User: The target is a DUF4224 domain-containing protein: MAAKQHTITAQEVQEIAGVGRGDLVRLVSFTGRATGVTATVSRFTSRGVWVTTKAGAKECWHPSDVRRVRKAAPRG

The starting antibody Fv, numbered sequentially along each chain, is: VH: QVQLVQSGAEVKKPGSSVKVSCKASGYTATYSIDSWVRQAPGQGLEYLGYIDTNDGDTNYNDKFKGRVTITADKSTSTAYMELSSLRSEDTAVYYCARYFSAPGQPSGWVWGQGTMVTVSS VL: DVVMTQSPLSLPVTLGQPASISCRSSQSLLKSDGYNGLYWFQQRPGQSPRRLIYKVSFLDSGVPDRFSGSGSGTDFTLKISRVEAEDVGVYYCMQSLQERFTFGQGTKLEIK

Reply: All structures and binding effects here are computed, not measured.

User: How is binding affected by VH Y50D?

Reply: It isn't, really, according to the prediction. In CDR-H2, VH Y50 only grazes target T31 and R33, whereas aspartate forms a salt bridge with R33. However, VH D52 and D55 lose their bridges to that arginine, so the new charge may simply replace its neighbours. The starting design stays.

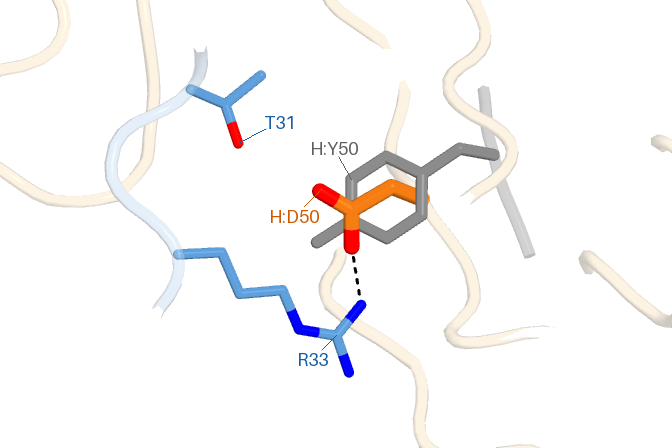
VH Y50D beside target T31 and R33, with the old side chain gray, the new one orange and target residues blue. The close-ups each come from a single predicted structure, whose polar contacts are dashed; the description keeps to bonds found in a majority of the models.

User: In short, what is the expected effect of VH T30E?

Reply: It is expected to diminish binding, so threonine stays. VH T30, in CDR-H1, rests against target V37 and E59 and hydrogen-bonds to E59. Glutamate could repel that acidic residue, but the variant cannot be placed reliably on the target, so this explanation is tentative.

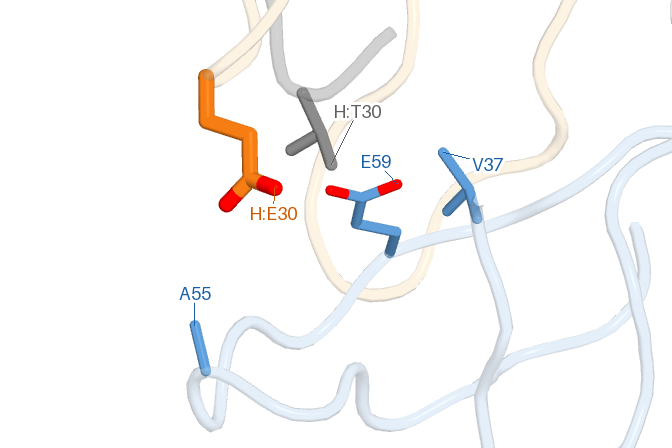
VH T30E laid onto the earlier design's pose, with target V37, A55 and E59.

User: Any binding penalty from VH G104A?

Reply: None is predicted, and no bonus either. VH G104, in CDR-H3, shares a backbone hydrogen bond with target K58, which alanine only brushes. That bond appears dispensable here, but the substitution is not kept.

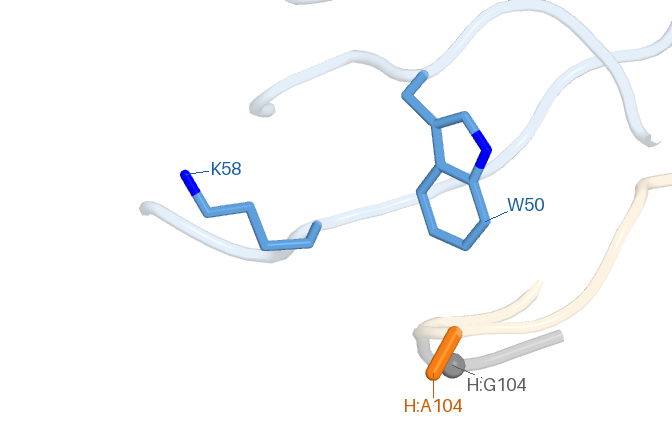
VH G104A with target W50 and K58.

User: Would VH W109E be a step backward?

Reply: No, it is a predicted step forward and gives the best design so far. The CDR-H3 tryptophan lies against target F30, while glutamate has no lasting target contact. Elsewhere, VL Y54 now meets target F30, VL Y35 meets target S64, and VL K31 hydrogen-bonds to the target T31 backbone, although VH Y99 and S107 lose some contacts. Removing the bulky ring may let VL settle closer.

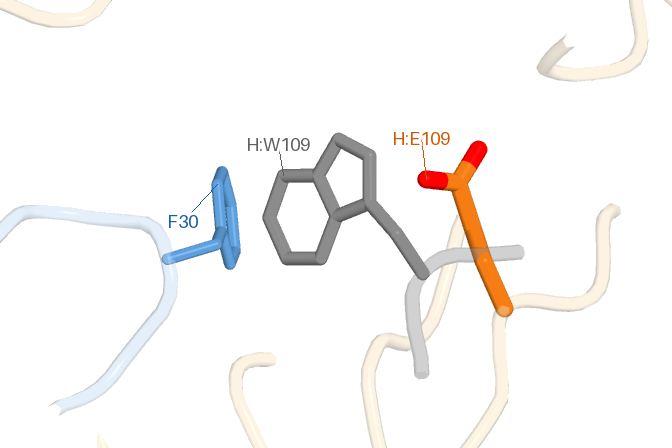
VH W109E with target F30.

User: Does VL D33G make the antibody bind better?

Reply: No, it is predicted to bind worse than the best design so far and is dropped. VL D33, in CDR-L1, only skims target R67, and glycine holds no contact, though VL Y35 gains a hydrogen bond to the target I16 backbone. These contacts explain little; lost charge attraction or a floppier loop might be responsible.

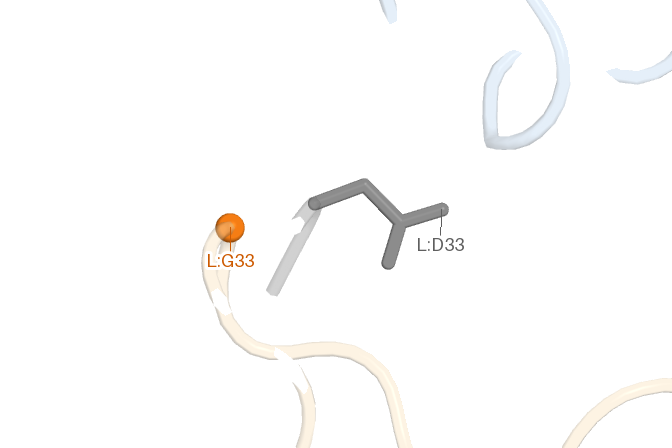
VL D33G, with the old binder laid onto the new pose.

User: Does VH S101T sacrifice binding strength?

Reply: No, predicted strength improves, and the substitution is carried forward. Threonine keeps this CDR-H3 position's hydrogen bond to target E59 and adds packing against L27 and W61 on the target's strands. Its extra methyl group probably fills a hydrophobic gap while the hydroxyl keeps its partner. VH Y99 also regains contact with target S29.

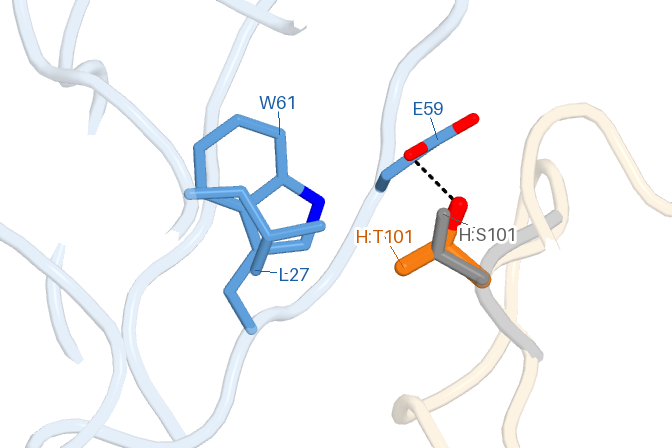
VH S101T with target L27, E59 and W61.

User: How is binding affected by VH Y99L?

Reply: Very negatively, in the prediction, so tyrosine stays. VH Y99, in CDR-H3, sits against target S29 and F30 and hydrogen-bonds to target D65. Leucine, lacking both ring and hydroxyl, keeps none of this. The pose shifts, and although other residues reach target F30, VH T101 loses its hold on target E59 and W61. The tyrosine seems to anchor the whole arrangement.

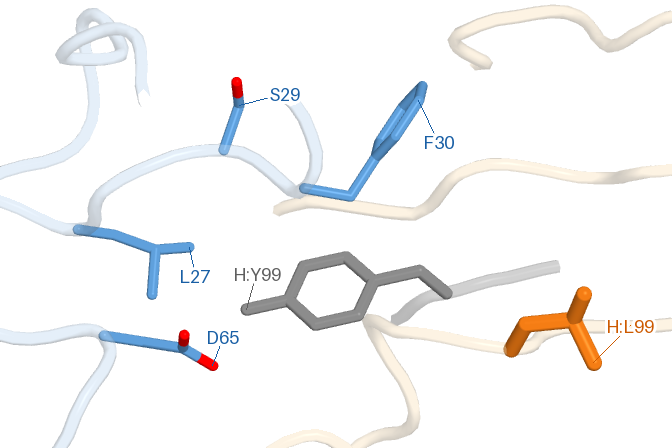
VH Y99L with target L27, S29, F30 and D65.

User: Briefly, what effect is expected from VL G37Y?

Reply: It is expected to enhance binding, and it joins the best design so far. Glycine at this CDR-L1 position makes no stable contact. Tyrosine lies along the target loop at F30, T31 and G32 and hydrogen-bonds to target R67, while VL M94 and S96 gain packing against target F30. The ring plausibly fills empty space, with a polar partner waiting at its tip.

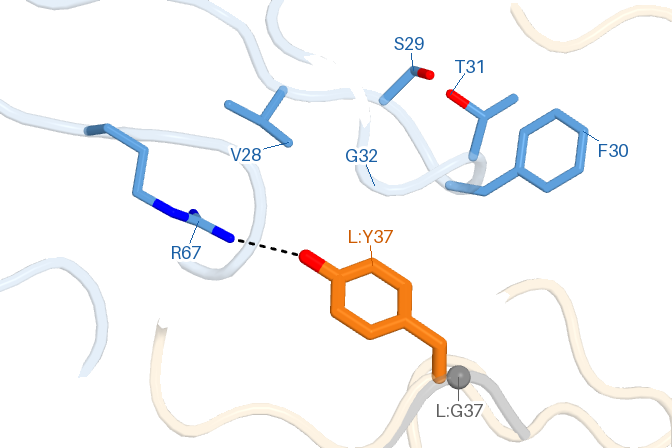
VL G37Y with target F30, T31, G32 and R67.

User: Is there any binding penalty from VH Q105E?

Reply: Neither a penalty nor a bonus is predicted, so glutamine remains. This CDR-H3 residue lightly touches target W50 and C60, and glutamate brushes only C60, apparently finding no partner for its charge. New VL framework contacts with target A3 and K4 bring no evident benefit.

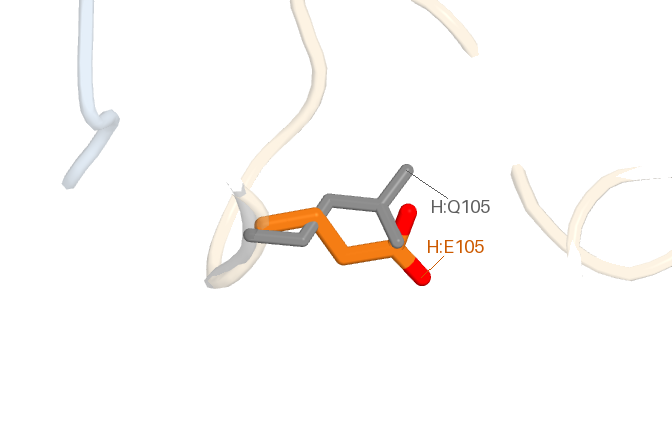
Close-up of VH Q105E.

User: Would VL K31S set this binder back?

Reply: No, the prediction is more like standing still, and lysine stays. VL K31, in CDR-L1, hydrogen-bonds to the target G32 backbone, while the shorter serine makes no regular contact. Either that bond matters little, or new VL framework bonds to target K4 and Q5 offset its loss.

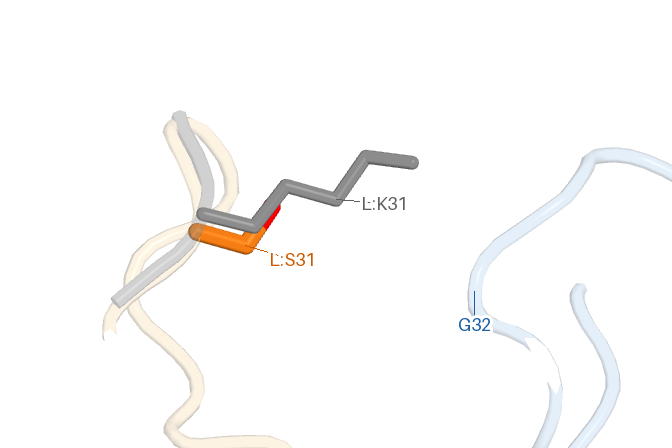
VL K31S with target G32.

User: Does VL F58Y improve binding?

Reply: No, computed binding stays about the same. In CDR-L2, phenylalanine contacts target I16, H62 and S64, and tyrosine retains the first two. Either ring seems adequate, and the added hydroxyl forms no hydrogen bond to the target. Phenylalanine is retained.

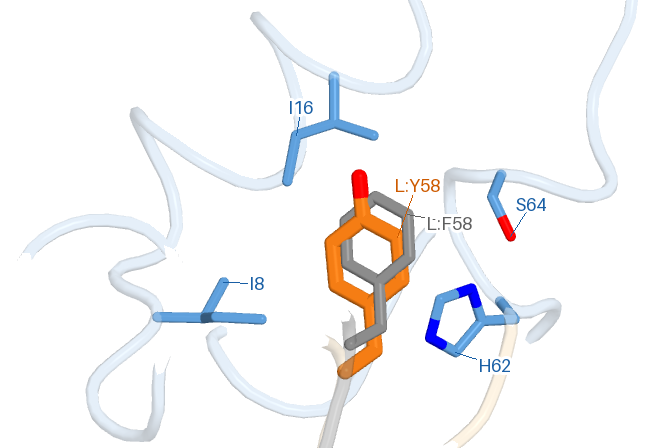
VL F58Y with target I8, I16, H62 and S64.

User: Is binding strength sacrificed with VL S96N?

Reply: Yes, predicted strength falls, so serine stays. VL S96, in CDR-L3, nestles against target F30 and hydrogen-bonds to its backbone. Asparagine keeps the bond but leans on target T31 instead. VL Y37 loses its bond to target R67, and VL M94 loses target F30. Despite gains elsewhere, the larger polar side chain may unsettle this closely fitted region.

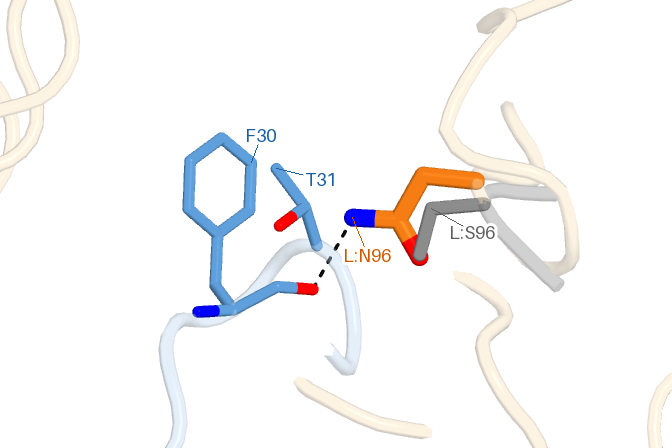
VL S96N with target F30 and T31.

User: How does VH Y31R affect binding?

Reply: Negatively, as modelled, and it is not kept. The CDR-H1 tyrosine covers target L27, T35 and V37. Arginine retains only V37 and forms a salt bridge with target E59, while VH T101 loses its hydrogen bond to that glutamate. The charge pair apparently cannot repay the lost packing and may compete with an existing bond.

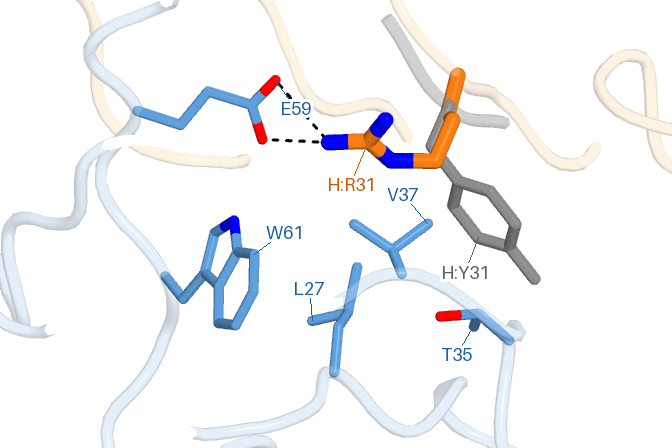
VH Y31R with target L27, T35, V37 and E59.

User: What is the expected effect of VL E99R, in brief?

Reply: It is expected to have essentially no effect. The CDR-L3 glutamate forms a salt bridge with target R33, whereas arginine lies against R33, bringing like charges together. That packing and new VL framework contacts near the target's N-terminus may compensate, or the bridge may contribute little. Glutamate stays.

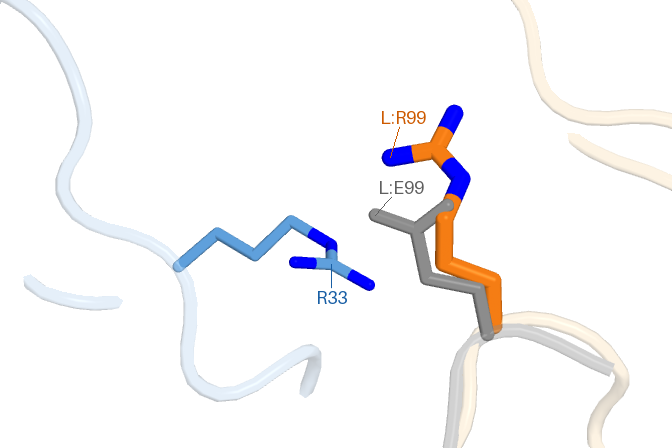
VL E99R with target R33.

User: Does VL L59I carry a binding penalty?

Reply: None in the prediction, and no bonus, so leucine remains. VL L59, in CDR-L2, has no persistent contact in the best design so far. Isoleucine reaches target H6, and the VL framework gains contacts with target A3 and K4, suggesting that this end of the target offers little reward.

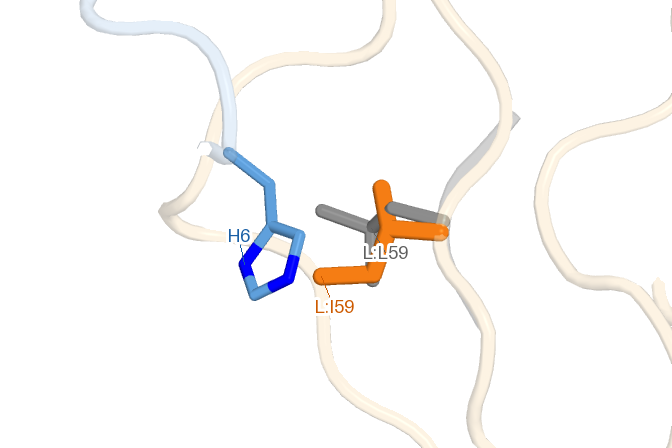
VL L59I with target H6.

User: Would VH P103R be a step backward?

Reply: No, modelled binding stands still. Proline and arginine at this CDR-H3 position both rest on target A57, and the longer, charged side chain finds no additional partner. Proline is kept.

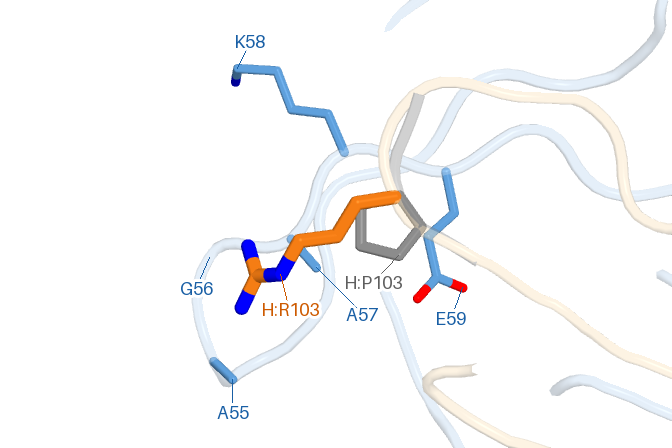
VH P103R with target A55 through E59.

User: Does VL S96P make binding stronger?

Reply: No, predicted binding is about the same, and serine stays. Proline gives up serine's hydrogen bond to the target F30 backbone but fits against target F30 and T31. Since asparagine keeps that bond and fares worse, a compact shape may matter more here than hydrogen bonding.

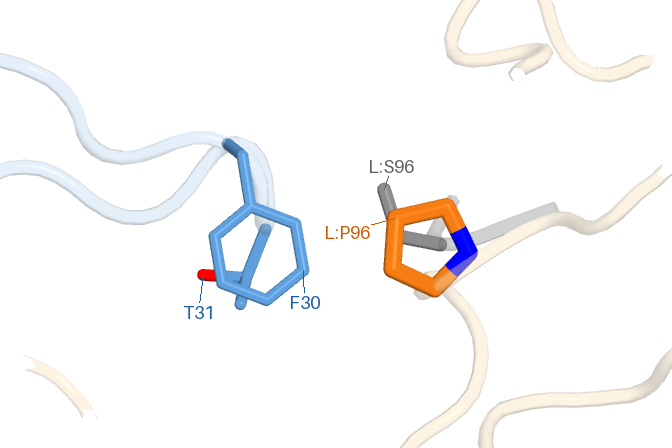
VL S96P with target F30 and T31.

User: Does VH P106A sacrifice binding strength?

Reply: No, computed strength is preserved, though without a gain to carry forward. The CDR-H3 proline contacts target R47 and C60, and alanine keeps only C60. A new backbone hydrogen bond between VH Q105 and target C60 may balance the loss.

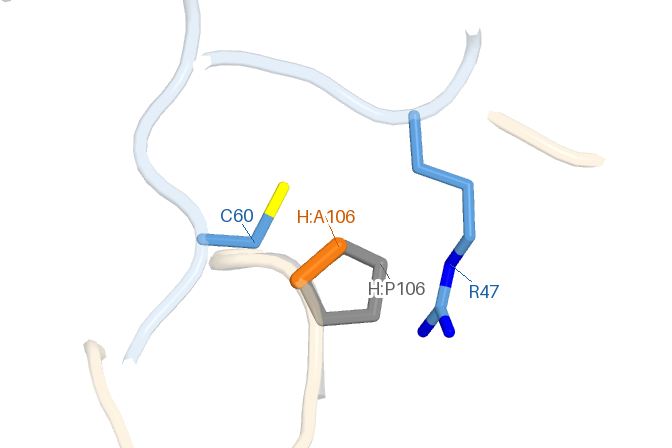
VH P106A with target R47 and C60.

User: Which design is best overall?

Reply: The one combining VH W109E, VH S101T and VL G37Y is predicted to bind far better than the start, with a confidently modelled interface. Its sequence is: VH: QVQLVQSGAEVKKPGSSVKVSCKASGYTATYSIDSWVRQAPGQGLEYLGYIDTNDGDTNYNDKFKGRVTITADKSTSTAYMELSSLRSEDTAVYYCARYFTAPGQPSGEVWGQGTMVTVSS VL: DVVMTQSPLSLPVTLGQPASISCRSSQSLLKSDGYNYLYWFQQRPGQSPRRLIYKVSFLDSGVPDRFSGSGSGTDFTLKISRVEAEDVGVYYCMQSLQERFTFGQGTKLEIK

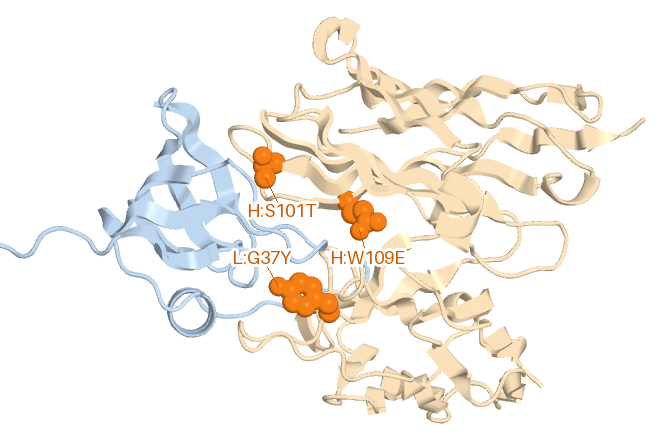
The final complex, with the target pale blue, the binder pale orange and side chains that differ from the start as orange spheres.

User: What does this target want from a binder?

Reply: The predictions favor aromatic residues around the target's F30 loop that also reach a polar partner: VH Y99 bonding to target D65, and VL Y37 to target R67. Nearby, they favor a compact residue at VL 96 and glutamate over tryptophan at VH 109, perhaps to leave room for VL.

On the target's L27, V37 and W61 surface, they favor tyrosine at VH 31, with threonines at VH 30 and 101 hydrogen-bonding to target E59. Aspartate is preferred over glycine at VL 33, which pairs with target R67 in the final design.

The predictions argue most strongly against leucine at VH 99, and also against glutamate at VH 30, arginine at VH 31 and asparagine at VL 96. Changing charges around target R33, varying VH 103 to 106 or adding contacts at the target's N-terminus makes little predicted difference in these designs. Close packing supported by well-placed hydroxyl groups appears to count for more.